The target is a Nif11 domain-containing protein from Cyanophyceae, or possibly a single domain of it. Its binding site is mostly helical, with hydrophobic side chains flanked by arginines and short stretches of loop.

Target sequence: MSSQVAQFHQQVLQDRTLVEQLRTAGNFQGFVHLTVKLGKEHGYNFTQREVETYVRRNMLTLIRQFS

The binder was a nanobody, numbered here sequentially along its chain, and it started as: EVQLVESGGGLVQPGGSLRLSCAASGFTFSSYDMSWVRQAPGKGLEWVSYILSYDGFANYADSVKGRFTISRDNSKNTLYLQMNSLRAEDTASYYCAREAFGNPKGRVWGQGTLVTVSS

Predicted complex (target, then binder):
């Protein structure tokens, strides 16, 4: 089973509103904080640390999607 | 006016090394994530490496891991890419970019420096 952050990432890619919200984050830390906030709003319970780890591990992919 | 100026490209034999530099001006260099992006002839853009401003964490494309090293010197407003064990497939124009993660319209590009890896 993929992590909750990875599951939310796939949900985000299917939802243009979420993509556009995350494209307003401004920098790495803003992106992480906004991801935690939006994940909670969509029923997930992952932490800032889990998001940071995911983003660092997947940075080059996420840059193309959100940068 | 934000400027990024790459240098250090050139012709090198397979297995050789080059060090690219990117001189930054017009913004607070230490506050921005930076990347190296390359475009091989006739191909699209490939993000080669990314370095965070927050703590210097770096990531690399699988195609260059173990061979390339991104670094930055905030006192000189300069980004570097050390390229070792160069291969013909590394032939490309290499661009530095000031990244704006979560703000794609805020990215700034340099004009590029050509690296040619050939016998």
């Amino acid at each position: 089973m993929s992590s909750q952050v990875a599951q939310f990432h796939q949900q985000v890619l299917q939802d243009r509103t979420l993509v556009e919200q995350l494209r307003t984050a401004g920098n790495f830390q803003g992106f992480v904080h906004l991801t935690v906030k939006l994940g909670k709003e969509h029923g997930y319970n992952f932490t800032q640390r889990e998001v940071e780890t995911y983003v660092r591990r997947n940075m080059l992919t996420l840059i193309r999607q959100f940068s | 006016e934000v400027q990024l100026v790459e240098s250090g490209g050139g012709l090198v034999q397979p297995g050789g090394s080059l060090r690219l530099s990117c001189a930054a001006s017009g913004f607070t260099f230490s506050s921005y994530d930076m990347s190296w992006v390359r475009q091989a002839p006739g191909k699209g853009l490939e993000w080669v490496s990314y370095i965070l401003s927050y703590d210097g964490f770096a990531n690399y494309a699988d195609s260059v891991k173990g061979r390339f090293t991104i670094s930055r010197d905030n006192s000189k407003n300069t980004l570097y890419l050390q390229m070792n064990s160069l291969r013909a497939e590394d032939t490309a124009s290499y661009y530095c970019a000031r990244e704006a993660f979560g703000n794609p319209k805020g990215r700034v590009w340099g004009q590029g420096t050509l690296v040619t890896v050939s016998s």

In the starting model, CDR2 lay against the target's F28, Q29, R56, M59, L60 and I63, with a salt bridge from the binder's D55 to R56. CDR3 reached target residues R23 to F28, along with F31, V55, M59, L62, I63, F66 and S67. Each trial was made on the working design, the best so far, and compared with it. All structures and effects on binding described here came from computation, with none measured in a laboratory.

Trial 1, A100→I + G102→L in CDR3, was predicted to strengthen binding greatly. A100 had only grazed the target's G26 and S67, whereas isoleucine packed against G26. G102 had made backbone hydrogen bonds to the target's T24, A25, G26 and F66, and leucine traded these for hydrophobic contact with F31, L62, I63 and F66. The binder's N103 also gained a hydrogen bond to the backbone of target R23. Added nonpolar contact may explain the gain, though neither mutation could be credited alone. Both entered the working design.

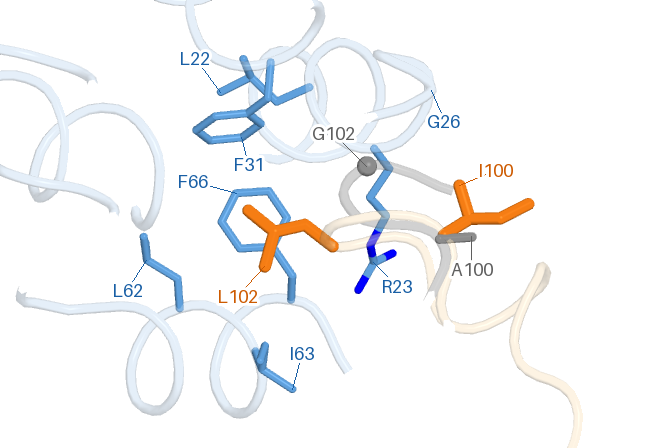
A100→I + G102→L near target G26, F31, L62, I63 and F66, with old side chains in gray, new ones in orange and target residues in blue. These views use one predicted model apiece and draw its polar contacts as dashes; the description keeps to bonds found in a majority of the models.

Trial 2 made N59→T in CDR2 and came out ahead in the prediction. Asparagine had hydrogen-bonded to the backbone of the target's R56 and L60 while packing against M59 and L60. Threonine kept only the packing, and the binder's N103 settled against target R23. A shorter side chain may fit more easily here, even at the cost of hydrogen bonds. T59 was carried forward.

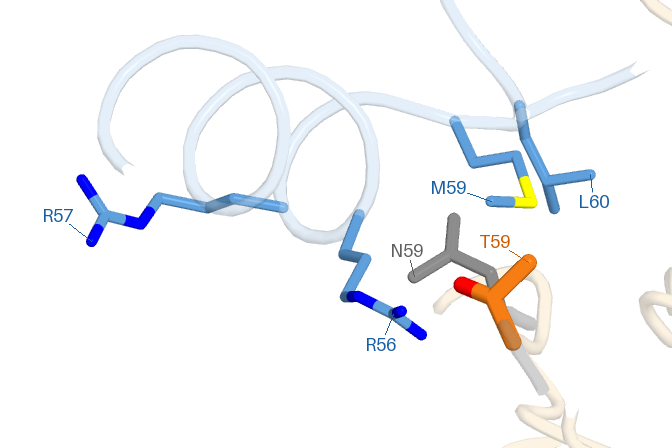
N59→T beside target R56, R57, M59 and L60.

Trial 3 combined L52→I + I100→L, for a large predicted loss. Position 52 in CDR2 still touched the target's F28 and M59, and position 100 still touched G26, although the binder's Y54 lost contact with F28. Leucine and isoleucine differ only in where they branch, so shape was a likelier cause than hydrophobicity. Neither mutation was kept.

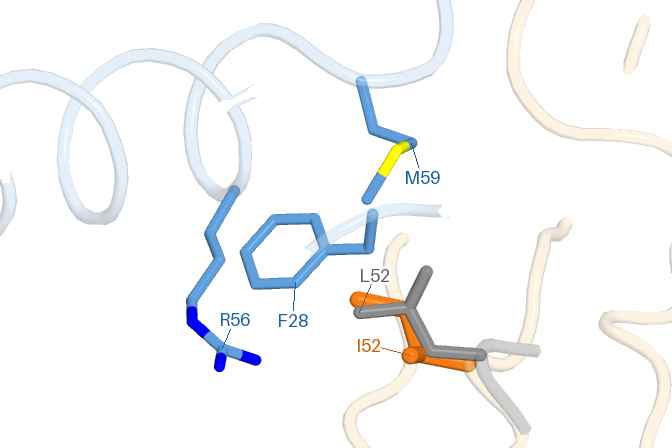
L52→I beside target F28, R56 and M59.

In trial 4, I100→Y was predicted to weaken binding. Tyrosine lay against the target's G26 as isoleucine had, so the larger ring found no new partner. Meanwhile the binder's F57 lost target M59 and its P104 lost target F66, suggesting that the ring shifted the fit elsewhere. I100 stayed.

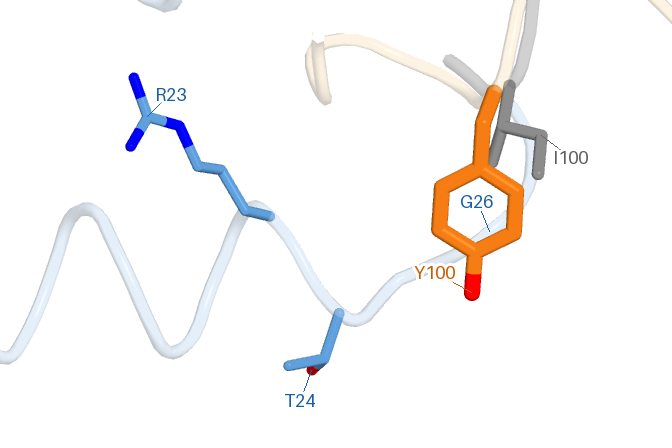
I100→Y near target R23, T24 and G26.

Trial 5, L52→I alone, ranked lower. Both residues packed against the target's F28 and M59, so the contacts did not explain the drop; branching closer to the backbone may simply fit less well. The loss was smaller than in trial 3, implying that I100→L had added to the cost there. L52 was retained.

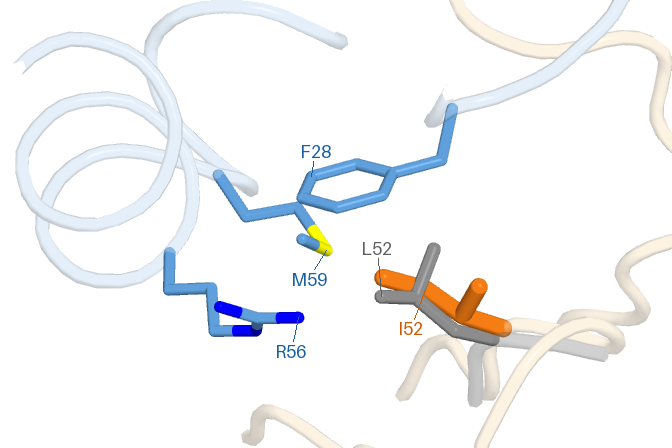
L52→I with target F28, R56 and M59.

Y50→W, in trial 6, was predicted to be deleterious. Tryptophan covered the same target residues as tyrosine, M59 and I63, while the binder's P104 slipped away from target F66. The broader ring at this CDR2 position may have displaced the target without adding useful contact. Tyrosine remained.

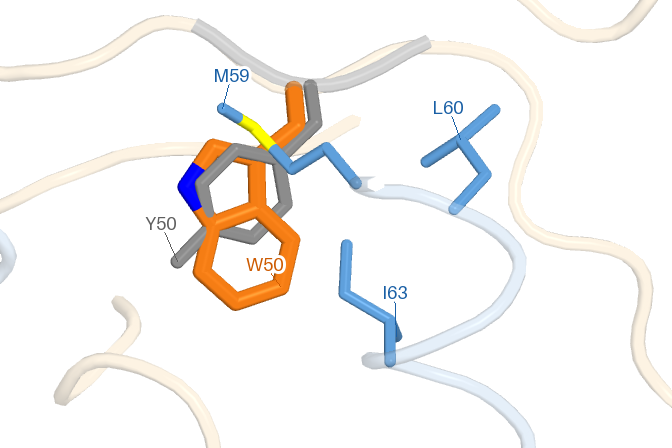
Y50→W facing target M59, L60 and I63.

Trial 7 paired F57→H + L102→R and fell far behind in the prediction. F57 had rested on the target's R56 and M59, and L102 on F31, L62, I63 and F66. The mutant could not be placed reliably on the target, so its contacts were unknown. Burying arginine's charge among nonpolar residues is usually costly, but histidine may also have contributed. The pair was dropped.

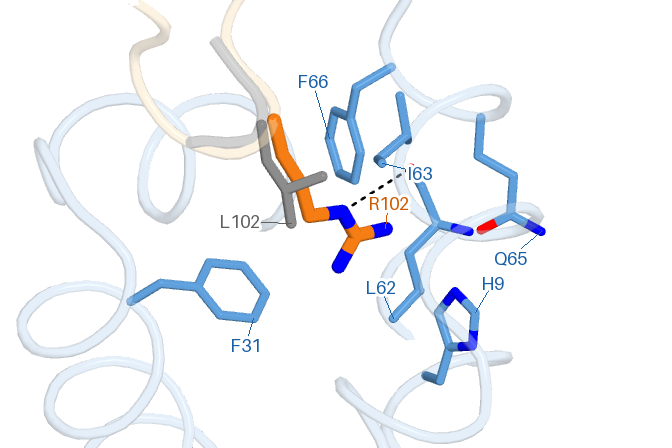
L102→R near target F31, L62, I63, Q65 and F66.

In trial 8, L52→Y was predicted to weaken binding sharply. Tyrosine kept leucine's contacts with the target's F28 and M59 and added R56. The binder's E99 and L102 gained contacts too, with I63 and M59 respectively, but its F57 lost M59. Touching more of the target was not enough, perhaps because the ring crowded a space that suited leucine. L52 stayed.

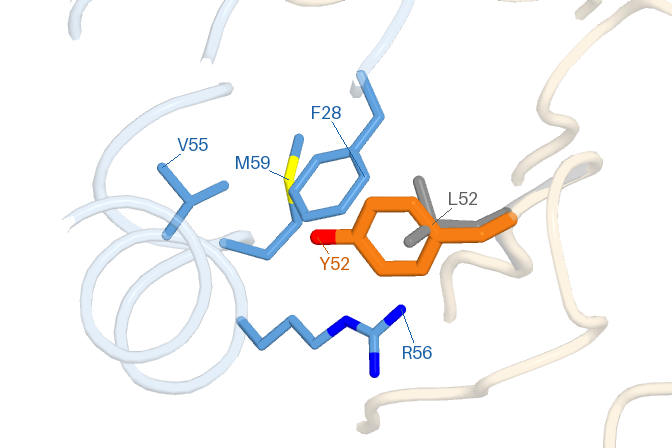
L52→Y among target F28, V55, R56 and M59.

Trial 9, Y50→D, produced a large predicted loss. Tyrosine had packed against the target's M59 and I63, whereas aspartate held no lasting contact. The binder's L52 and F57 both lost M59, and its P104 lost F66. New contacts from binder S31 and D33 around target N27 and F28 did not compensate. A short, charged side chain probably could not cover this hydrophobic surface, and Y50 was retained.

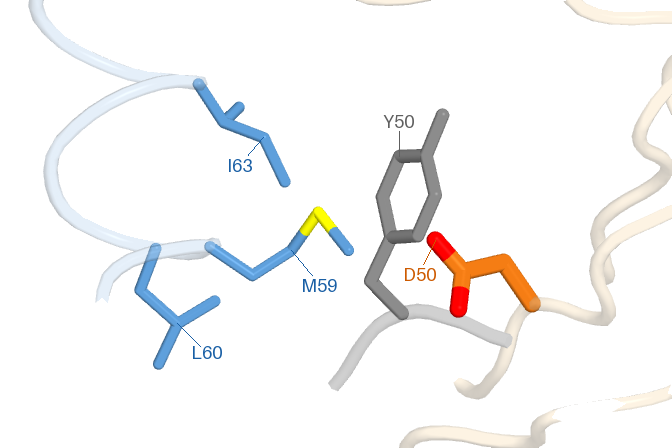
Y50→D opposite target M59, L60 and I63.

Trial 10 made L102→A, which was predicted to be beneficial. Alanine kept leucine's contacts with the target's F31 and F66 but gave up L62 and I63. In exchange, the binder's F101 reached I63, Y50 reached L60, and R107 formed a hydrogen bond to S67. The smaller side chain may have let its neighbors settle closer, a reminder that a mutation from a successful pair need not be the best choice at its position. A102 joined I100 and T59 in the working design.

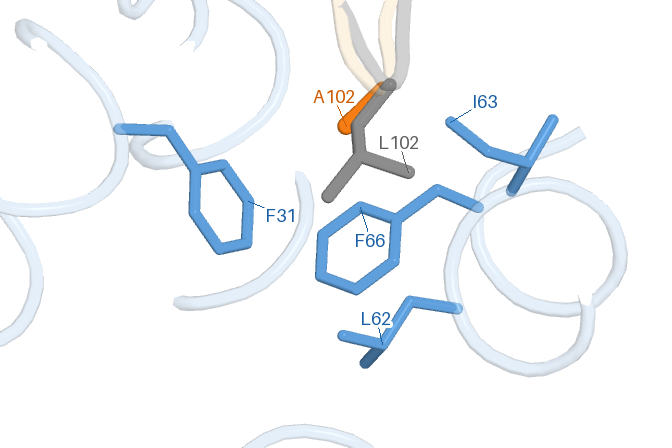
L102→A beside target F31, L62, I63 and F66.

With F57→Y + F101→E, trial 11 ranked far lower. F57 had contacted the target's R56 and M59, while F101 had nestled among N27, F28, F31, V55, M59 and I63. No trustworthy binding arrangement emerged for the mutant. Putting a negative charge in that largely hydrophobic pocket was a plausible cause, though the two mutations were not separated. Both were discarded.

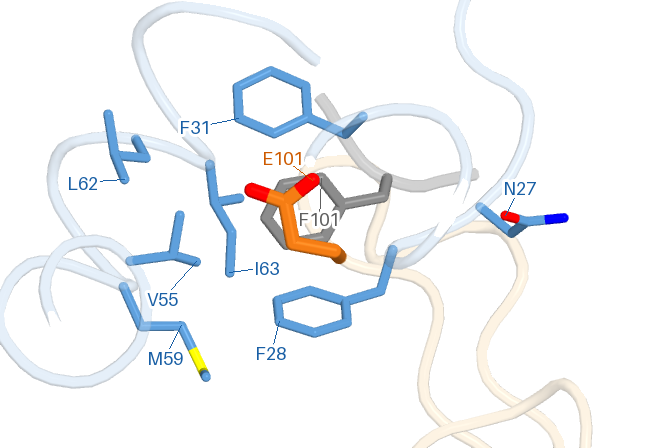
F101→E among target N27, F28, F31, V55, M59, L62 and I63.

Trial 12, Y54→S + P104→L, was predicted to be strongly deleterious. Y54 had packed against the target's F28 and Q29 and hydrogen-bonded to Q29, while serine made no stable contact. P104 had touched the target's R23, F66 and S67, but leucine kept only S67, and the binder's R107 lost its hydrogen bond there. Serine was probably too short, and removing proline may have loosened CDR3. The working design was unchanged.

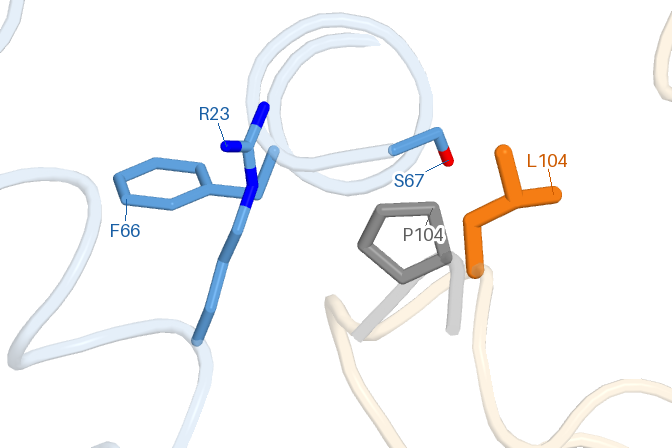
P104→L near target R23, F66 and S67.

Trial 13 introduced L52→F + Y54→F and came out far behind in the prediction. F52 still met the target's F28 and M59, but F54, lacking tyrosine's hydroxyl, lost the hydrogen bond to Q29 as well as contact with F28. The binder's Y50, F57 and F101 lost L60, M59 and I63 respectively. A ring at position 52 had already fared poorly, so the missing hydroxyl could not be singled out. Neither mutation was adopted.

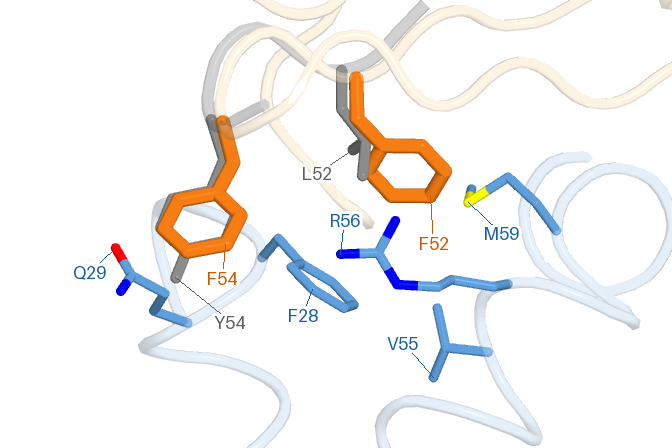
L52→F + Y54→F beside target F28, Q29, V55, R56 and M59.

In trial 14, Y50→R + F101→P gave a large predicted loss, and the model could not settle on a reliable complex. Y50 had covered the target's M59, L60 and I63, and F101 had occupied the pocket lined by F28, F31, V55, M59 and I63. Arginine brought charge to a nonpolar surface, while proline removed an aromatic ring and constrained the backbone. Either could have been responsible, and both were rejected.

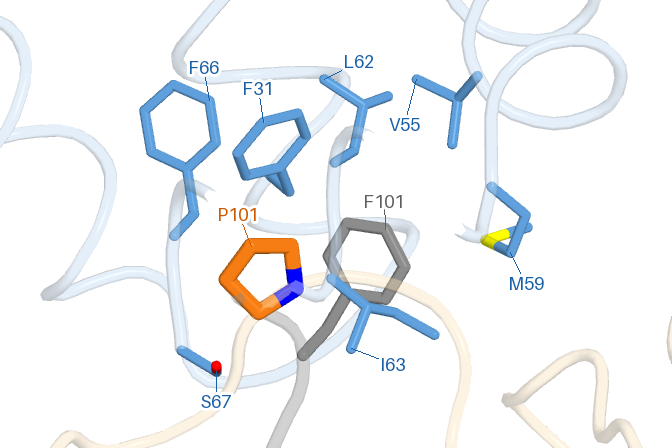
F101→P near target F31, V55, M59, L62, I63, F66 and S67.

Trial 15, A102→Q + N103→G, was predicted to weaken binding greatly. Glutamine extended beyond alanine's contacts with the target's F31 and F66 to reach L62 and I63, placing a polar amide among hydrophobic residues. Glycine lost N103's hydrogen bond to the backbone of target R23 and only brushed R23 and F66, and the binder's P104 lost F66. Poorly matched polarity and a more flexible loop may both have counted. A102 and N103 stayed.

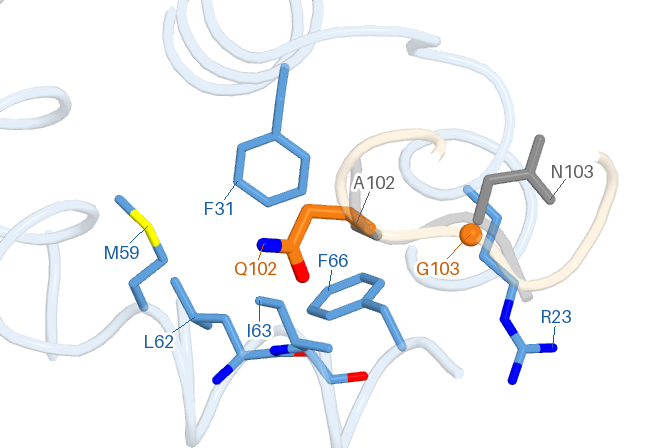
A102→Q + N103→G with target R23, F31, M59, L62, I63 and F66.

D55→Y + F57→Y, in trial 16, ranked much lower. D55's salt bridge to the target's R56 disappeared, and Y55 found no steady partner. Y57 still packed against R56 and added a hydrogen bond to it, but lost M59. The binder's W47, Y50 and F101 also lost target I63, L60 and N27 respectively. A neutral hydrogen bond may have been a poor substitute for the charge pair, although neither mutation was tested alone. Neither was kept.

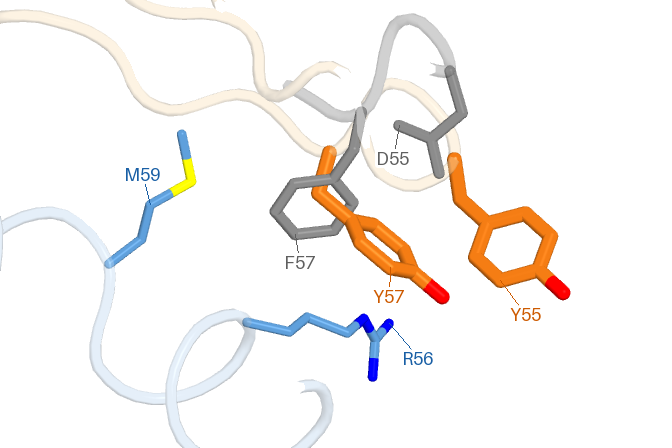
D55→Y + F57→Y beside target R56 and M59.

Trial 17, T59→S, was predicted to be neutral. Serine packed against the target's M59 and L60 just as threonine had, suggesting that threonine's methyl group added little and that either small side chain would serve. T59 remained.

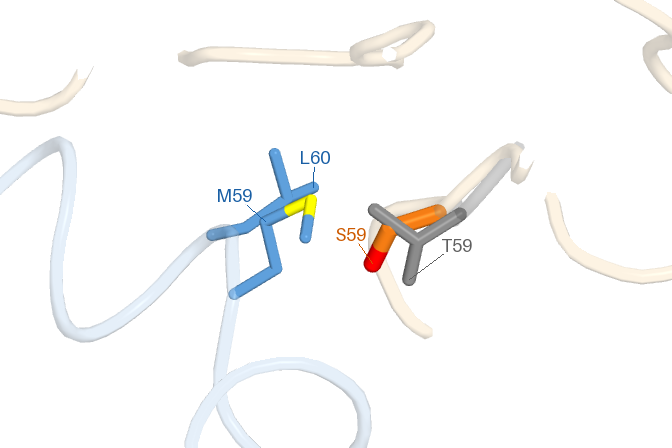
T59→S beside target M59 and L60.

The best design overall was the one from trial 10, carrying N59→T + A100→I + G102→A relative to the start. It ranked far higher than the starting nanobody, and its interface was modelled with confidence.

Final sequence: EVQLVESGGGLVQPGGSLRLSCAASGFTFSSYDMSWVRQAPGKGLEWVSYILSYDGFATYADSVKGRFTISRDNSKNTLYLQMNSLRAEDTASYYCAREIFANPKGRVWGQGTLVTVSS

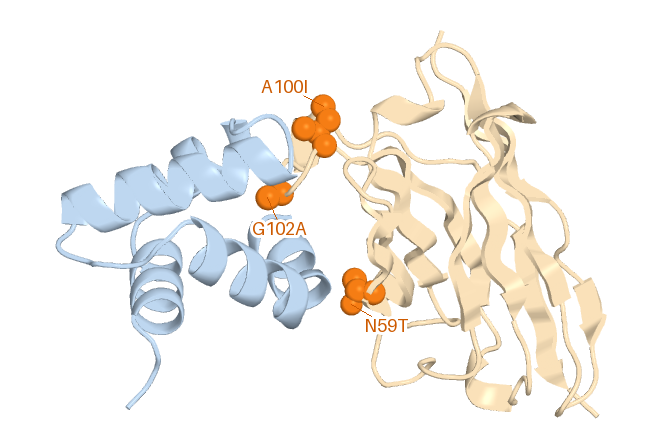
The whole final complex, with the target in pale blue, the binder in pale orange and the side chains that differ from the start as orange spheres.

Against this target, the predictions favored closely fitted nonpolar side chains over the surface formed by F28, F31, V55, M59, L60, I63 and F66. On the binder, that meant tyrosine at 50, leucine at 52, isoleucine at 100 and alanine at 102, with a small threonine or serine at 59. F101 sat in the hydrophobic pocket and F57 lay over target R56 and M59, though both were only ever replaced alongside other mutations.

Around that core, the favored design paired binder D55 with target R56, Y54 with Q29, N103 with the R23 backbone and R107 with S67, while P104 rested against R23, F66 and S67. Support for these was also indirect, coming from paired mutations or modelled contacts alone.

The predictions argued against charge facing the hydrophobic surface, bulkier side chains at binder positions 50, 52, 100 and 102, and even swaps between leucine and isoleucine at 52 and probably 100. They favored side chains that left room for their neighbors to reach the target, even when that meant giving up a contact of their own.